A binder for this CRM domain-containing protein from the TACK group of archaea faces a mixed surface. Acidic and basic side chains lie close together on helices and loops, among aromatic and aliphatic ones, so a charge that suits one neighbour may repel the next. The binder here is a nanobody, numbered sequentially along its chain, as is the target. Every structure and binding effect that follows is computed, not measured.

Target sequence: MDKKLRKLKEMVQQRSADVIIGKKGVYEGIINEIKRRLEQKGIIKVKLLKSCIAVEGKDRKELAKYIAQLVNAQLLDIRGRTFVLYKPKEKIRSKHRSKENKFFM

Starting nanobody: QVQLQESGGGLVQPGGSLRLSCAASGFTSSIYEMRWYRQAPGEEREFVAFIQLGSGSTNYADSVKGRFTISRDNGKNTLYLQMNSLKPEDTAVYFCVAVDRTARRSWGQGTQVTVSS

Modelled complex:
Amino acid sequence: MDKKLRKLKEMVQQRSADVIIGKKGVYEGIINEIKRRLEQKGIIKVKLLKSCIAVEGKDRKELAKYIAQLVNAQLLDIRGRTFVLYKPKEKIRSKHRSKENKFFM
Amino acid sequence: QVQLQESGGGLVQPGGSLRLSCAASGFTSSIYEMRWYRQAPGEEREFVAFIQLGSGSTNYADSVKGRFTISRDNGKNTLYLQMNSLKPEDTAVYFCVAVDRTARRSWGQGTQVTVSS
């Protein structure tokens, strides 16, 4: 794991959750909210209330993995009923051709 | 989209049994999980059971474990809920739900189950 990403994860883990999921469970609106916050911040913390676990019938680890897949984000950490999602902002520079052209010259 | 039709509800005495069915049609290839929920008058919807279509993995609410069994047919288009040892507190409208990979949930119209003496 990248050292900078590991430090950012630890900072996010010390803050309050960006999104709290409760008795309505994993509905489309809350998934869209998570997507919007990931687009803005790149890394967020999500908290699952006990009512979310009850209404979804899945444990905290299953829900964290499920939500990460739904939002196309990397699951960095799970601590209790919280987890951290990471989605680096896509850039045109993420095309690797400029580095490859430098190597061939 | 996915269309869901529940059937099999009705009036039954305590200790009795019912089998609910849910027929799925439309874009069923995107479904990866099917669920049962129930709602009694004045109450919020309650999770009952799910089955994951790929793995066959299931789970149940504690209130129904050992009494209810979720299953589906080999043809994959019909979901069942076998309800045994029914109690008055099982009285509710039961909803079938299909969940796709994008978190969209398709809900049936519901079927009434009434457990009464």
């Amino acid at each position: 794991m990248d050292k900078k990403l590991r430090k950012l994860k630890e900072m996010v883990q010390q803050r309050s959750a960006d999104v709290i999921i409760g008795k309505k469970g994993v509905y489309e609106g809350i998934i869209n909210e998570i997507k919007r916050r990931l687009e803005q911040k790149g890394i967020i913390k999500v908290k699952l209330l006990k009512s979310c676990i009850a209404v979804e019938g899945k444990d905290r680890k299953e829900l964290a993995k499920y939500i990460a897949q739904l939002v196309n984000a990397q699951l960095l950490d799970i601590r209790g009923r919280t987890f951290v999602l990471y989605k680096p902002k896509e850039k045109i520079r993420s095309k690797h051709r400029s580095k490859e052209n430098k190597f061939f010259m | 989209q996915v269309q869901l039709q529940e059937s099999g509800g009705g009036l039954v005495q305590p200790g009795g049994s019912l089998r609910l069915s849910c027929a799925a049609s439309g874009f069923t290839s995107s479904i990866y999980e099917m669920r049962w929920y129930r709602q009694a008058p004045g109450e919020e919807r309650e999770f009952v059971a799910f089955i994951q279509l790929g793995s066959g993995s299931t789970n149940y609410a504690d209130s129904v474990k050992g009494r209810f069994t979720i299953s589906r047919d080999n043809g994959k288009n019909t979901l069942y809920l076998q309800m045994n040892s029914l109690k008055p507190e099982d009285t509710a409208v039961y909803f079938c739900v299909a969940v796709d990979r994008t978190a969209r949930r398709s809900w049936g119209q519901g079927t009434q189950v009434t457990v009464s003496s």

Each design mutates the best nanobody so far, the incumbent, and is compared with it.

The first design combines E33W and R35K in CDR1. The binder's E33 forms a salt bridge with target K58, while its R35 pairs with target E56, packs against it and hydrogen-bonds to its backbone. The mutations leave the predicted hold on the target far looser. No reliable pose emerges, perhaps because tryptophan cannot replace the charge pair and lysine lacks arginine's broad hydrogen-bonding head.

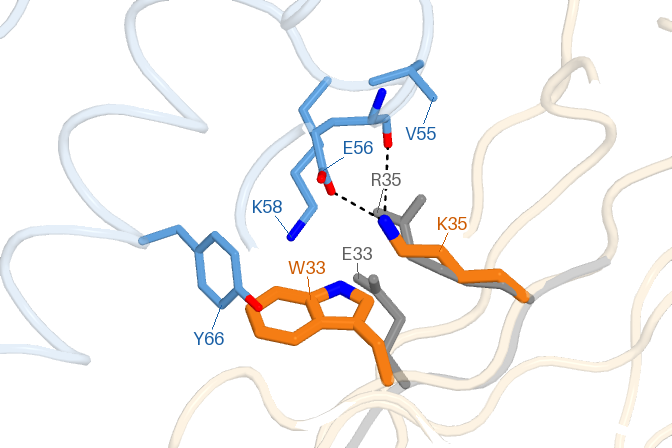
R35K and E33W near target V55, E56, K58 and Y66, with old side chains gray, new ones orange and target residues blue. Each close-up shows one of several predicted models, with close polar atoms joined by dashes; some don't hold up in repeat predictions, and the text doesn't count them.

Next come Y32I in CDR1, where tyrosine rests against target Y66, and S57Q in CDR2, where serine has no lasting contact. Swap these in and the nanobody becomes a stronger predicted binder, and the new incumbent. I32 only grazes target Y66 and L70, but Q57 hydrogen-bonds to target E62. Glutamine's longer reach may explain the gain, though neither mutation is tested alone.

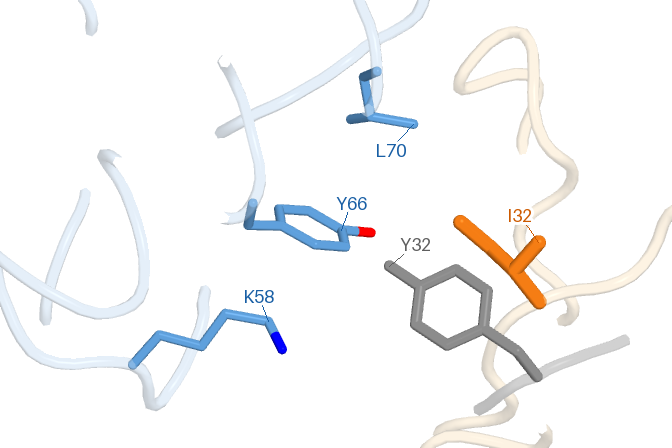
Y32I beside target K58, Y66 and L70.

V99S and A103R alter CDR3. Valine brushes target Y66; alanine packs against target I31 and makes a backbone hydrogen bond with target E28. Predicted affinity falls steeply, and the model cannot place the binder with confidence. Arginine may be too bulky for alanine's niche.

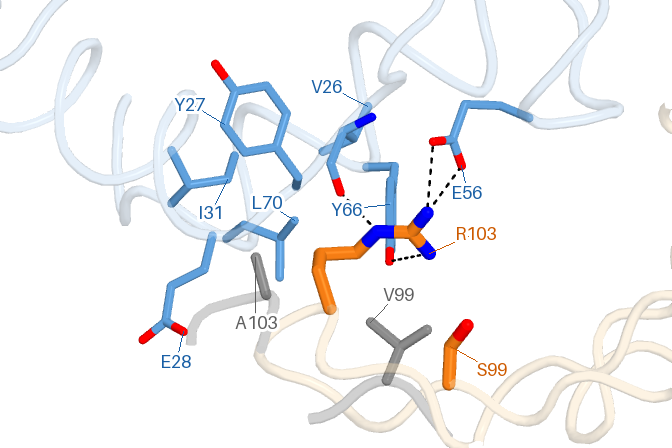
A103R and V99S with target V26, Y27, E28, I31 and Y66.

R35M replaces the partner of target E56, and R101Y changes a CDR3 residue that grazes target L70. Predicted binding suffers badly. Y101 remains peripheral, while M35 merely brushes target E56 and K58. Methionine keeps much of arginine's length without its charge, making the lost salt bridge a likely cause.

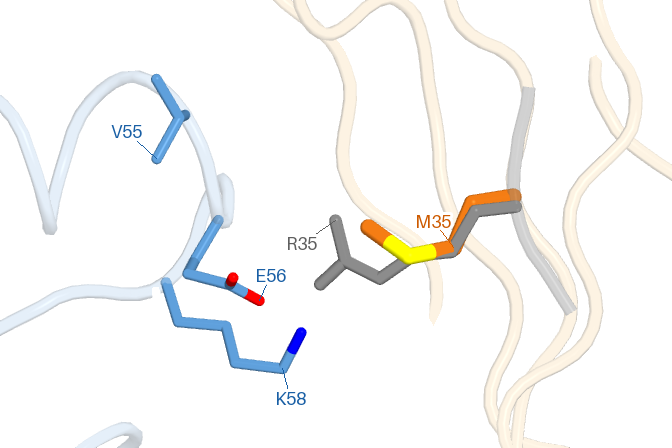
R35M beside target V55, E56 and K58.

V99L and T102Y enlarge CDR3 residues that lightly touch the target, at Y66 and at E28 and I31 respectively. The predicted result is a setback. Neither larger side chain packs firmly, and binder R35 loses its packing and backbone bond to target E56. The extra bulk may shift the fit, although binder R105 gains a bond to target V26's backbone.

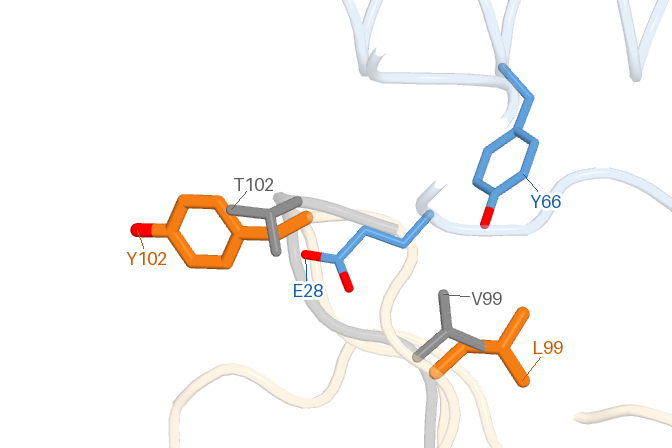
T102Y and V99L near target E28 and Y66.

N59T changes a CDR2 residue bonded to the backbone of target G57, and R105M a CDR3 residue paired with target E56. Together they leave the modelled grip much looser. Both replacements make only glancing contact, so the loss of either polar interaction could be responsible.

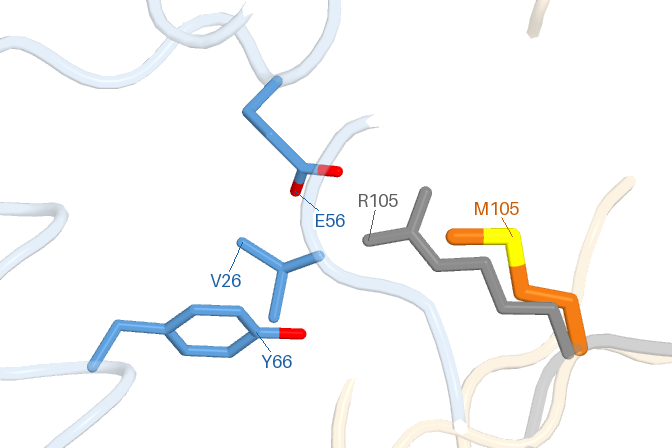
R105M near target V26, E56 and Y66.

F50D replaces a CDR2 ring lying against target K58, and R104K a CDR3 arginine that packs and pairs with target E28. With these, the nanobody ends up a far weaker predicted binder. D50 gains a salt bridge to target K58, but K104 hardly reaches target E28, and binder Q57 loses its bond to target E62. The new charge pair apparently cannot repay those losses.

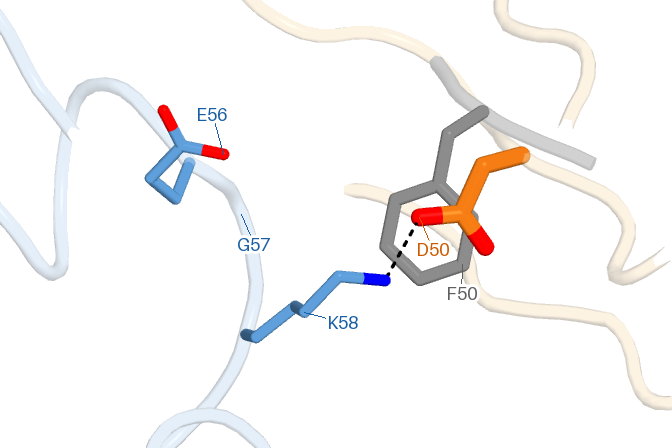
F50D beside target E56, G57 and K58.

E33W now accompanies R105K, changing the partners of target K58 and E56 respectively. For this variant, predicted affinity falls sharply, with no dependable pose. Lysine preserves its position's charge, so suspicion rests more on replacing E33.

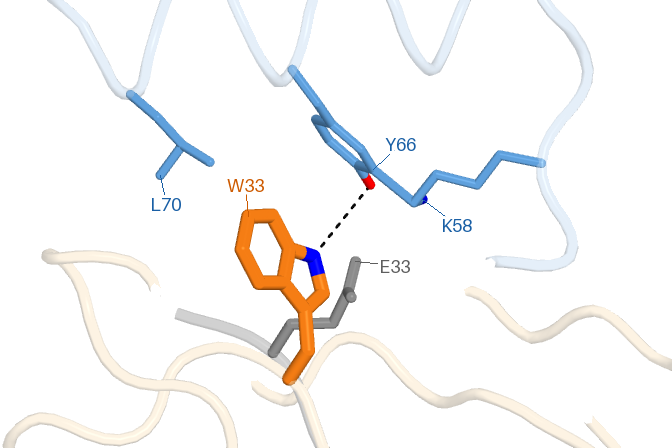
E33W near target K58, Y66 and L70.

R35E and R105K change the arginines that both pair with target E56. Modelled binding suffers greatly, and no convincing complex forms. Glutamate at 35 would face another carboxylate, plausibly turning attraction into repulsion.

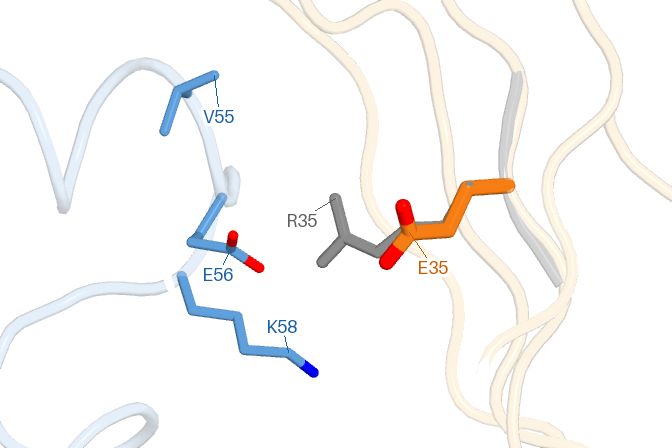
R35E near target V55, E56 and K58, with the variant laid onto the earlier design's pose.

F50Y adds a hydroxyl to the ring against target K58, while R105V replaces a partner of target E56. On balance, the prediction is a setback. Y50 keeps its packing and hydrogen-bonds to target E62, but V105 makes no stable contact. As with methionine there, losing the positive charge probably costs binding.

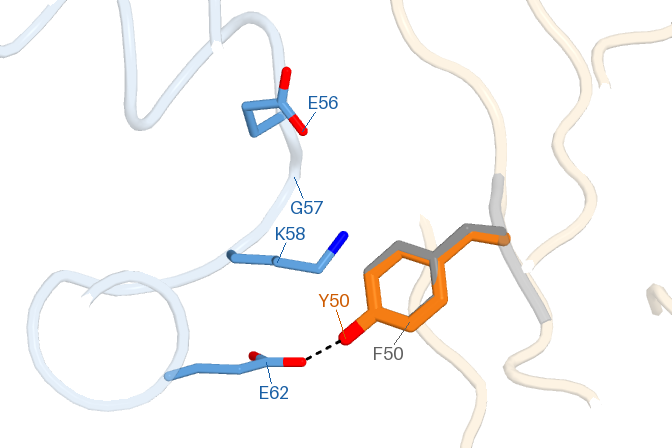
F50Y with target E56, G57, K58 and E62.

I32Y restores the original residue where isoleucine grazes target Y66 and L70, and R105K again changes a partner of target E56. The predicted hold stays about as it was, and the incumbent remains. Y32 packs against target Y66, while K105 keeps the salt bridge and bonds to target V26's backbone. Lysine thus seems acceptable at 105, pointing to E33W and R35E in the earlier pairings.

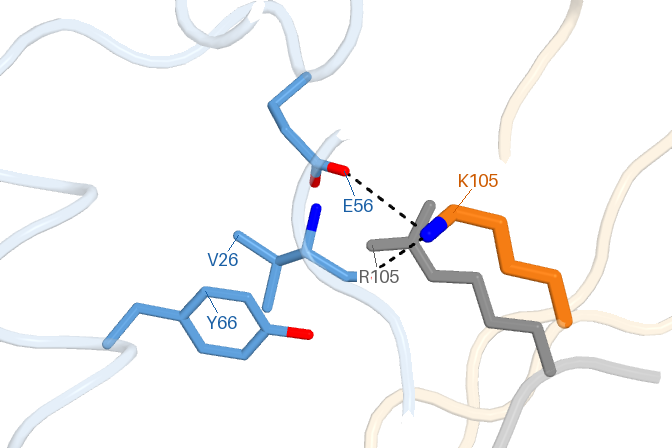
R105K with target V26, E56 and Y66.

F50S removes the ring against target K58, and T102N changes a residue skimming target E28 and I31. The nanobody emerges a stronger predicted binder, and both mutations are carried forward. S50 only brushes target K58, and N102 target E28 and K35. Binder R35 trades its packing and backbone bond with target E56 for a hydrogen bond to target Y66. That trade also occurs in weaker designs, so the contacts do not explain the gain.

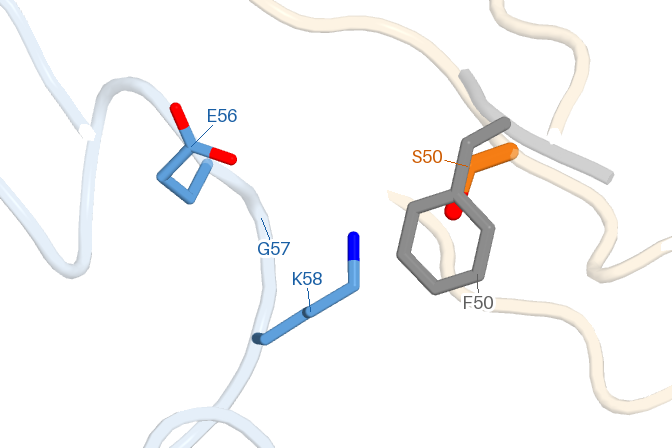
F50S beside target E56, G57 and K58.

R35Q replaces the arginine now linking target E56 and Y66, and S50G trims the serine near target K58. Predicted affinity falls. Q35 just touches target K58, G50 has no steady contact, and the binder's framework Y37 loses its bond to target V55's backbone. A neutral amide seems a poor substitute for arginine, though glycine may contribute.

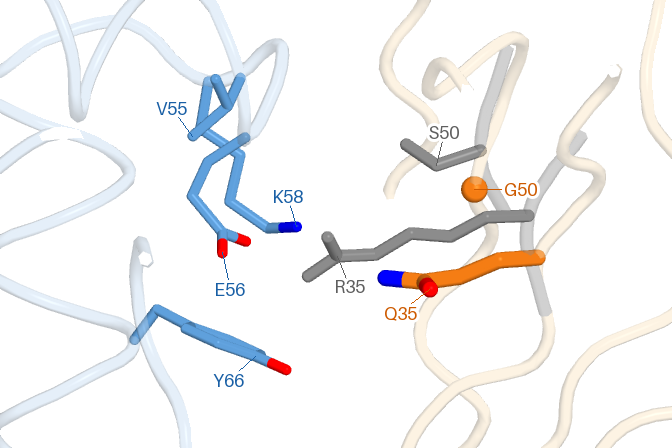
R35Q and S50G near target V55, E56, K58 and Y66.

N102S changes a residue grazing target E28 and K35, and A103T one packed against target Y27 and I31. Binding is predicted to suffer heavily. T103 bonds to target E28's backbone and packs on target L70, but binder E33 and R35 lose their hydrogen bonds to target Y66. A branched side chain at 103 may displace the binder.

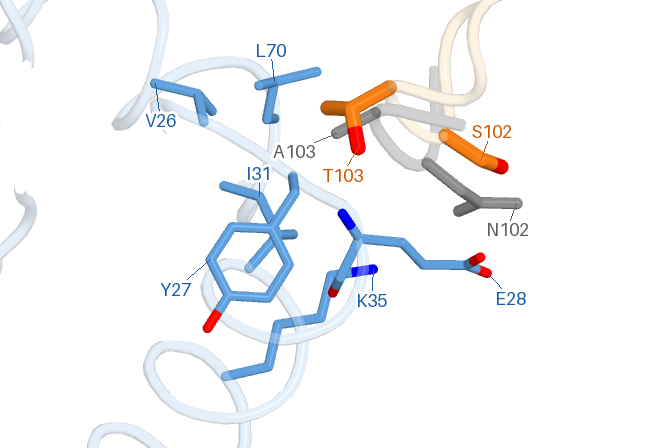
A103T and N102S among target Y27, E28, I31, K35 and L70.

N59E and R101M alter light contacts, the former with target G57, K58 and E62, the latter with target L70. The computed outcome is a large setback. M101 still only grazes the leucine, whereas E59 brings negative charge close to target E62, a likely source of repulsion.

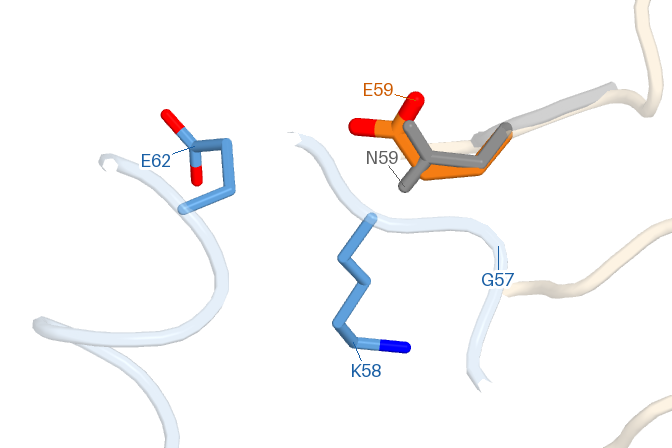
N59E beside target G57, K58 and E62.

E33N replaces the glutamate now engaging target K58 and Y66, and R101K changes the arginine at the edge of target L70. They leave the predicted hold far looser, with no trustworthy pose. Even a small polar replacement at 33 accompanies this loss, suggesting that the charge or reach of glutamate matters.

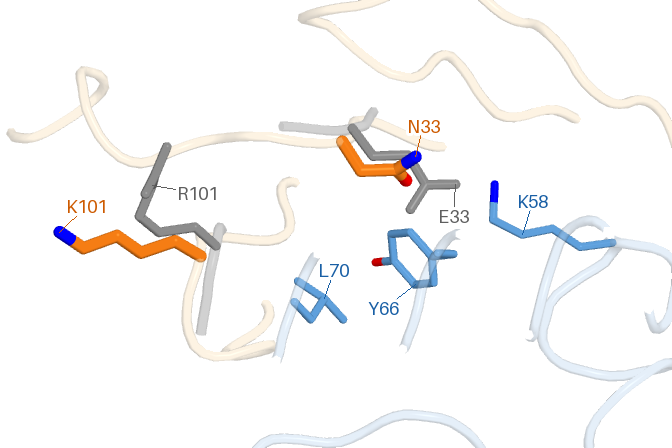
E33N and R101K near target K58, Y66 and L70.

Q52Y changes a CDR2 residue resting on target Y66, and R105K revisits the salt bridge to target E56. Swap these in and predicted binding strengthens, giving a new incumbent. Y52 packs against target K58, E62, Y66 and M105 and hydrogen-bonds to the first two. K105 keeps the bridge and bonds to target V26's backbone. Since R105K appeared earlier in a neutral design, tyrosine's broad ring and hydroxyl are the likelier source, though not isolated.

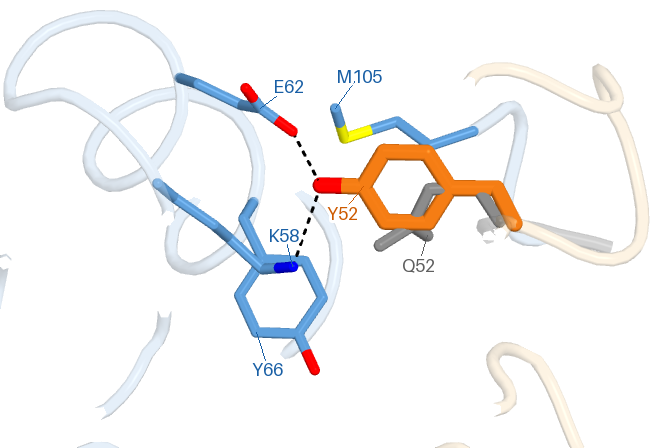
Q52Y among target K58, E62, Y66 and M105.

I32R replaces an isoleucine now packed against target F103, and E33Y the glutamate bonded to target K58 and Y66. Predicted affinity drops steeply, and the binder finds no credible pose. Every replacement tried at 33 shares this result, although arginine may also disturb the hydrophobic contact at 32.

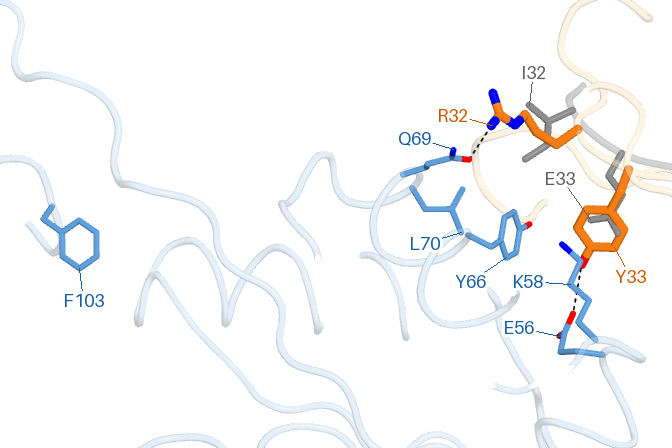
E33Y and I32R near target E56, K58, Y66, L70 and F103.

The best design overall carries Y32I, F50S, Q52Y, S57Q, T102N and R105K. It is predicted to bind far better than the starting nanobody, with a confidently modelled interface.

Final nanobody: QVQLQESGGGLVQPGGSLRLSCAASGFTSSIIEMRWYRQAPGEEREFVASIYLGSGQTNYADSVKGRFTISRDNGKNTLYLQMNSLKPEDTAVYFCVAVDRNARKSWGQGTQVTVSS

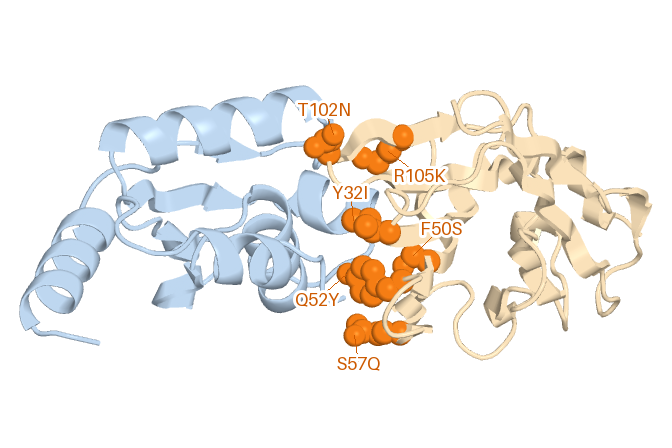
The final complex, with the target pale blue, the binder pale orange and side chains that differ from the start as orange spheres.

For this target, the predictions favor matched charges: binder E33 facing target K58, R35 and a basic residue at 105 facing target E56, and R104 facing target E28. Binder E33 and R35 also hydrogen-bond to target Y66. They favor neutral hydrogen-bond donors around target E62, supplied by Y52, Q57 and N59, with the ring of Y52 also providing broad packing. The binder's framework Y37 and F47 cover target V55 to G57, its I32 meets target F103, and a small A103 fits against target V26 and Y27. Serine suffices at 50. Although mutations were always tested in pairs, the predictions argue against replacing E33 or R35, removing the charge at 105, enlarging A103, or placing an acid beside target E62.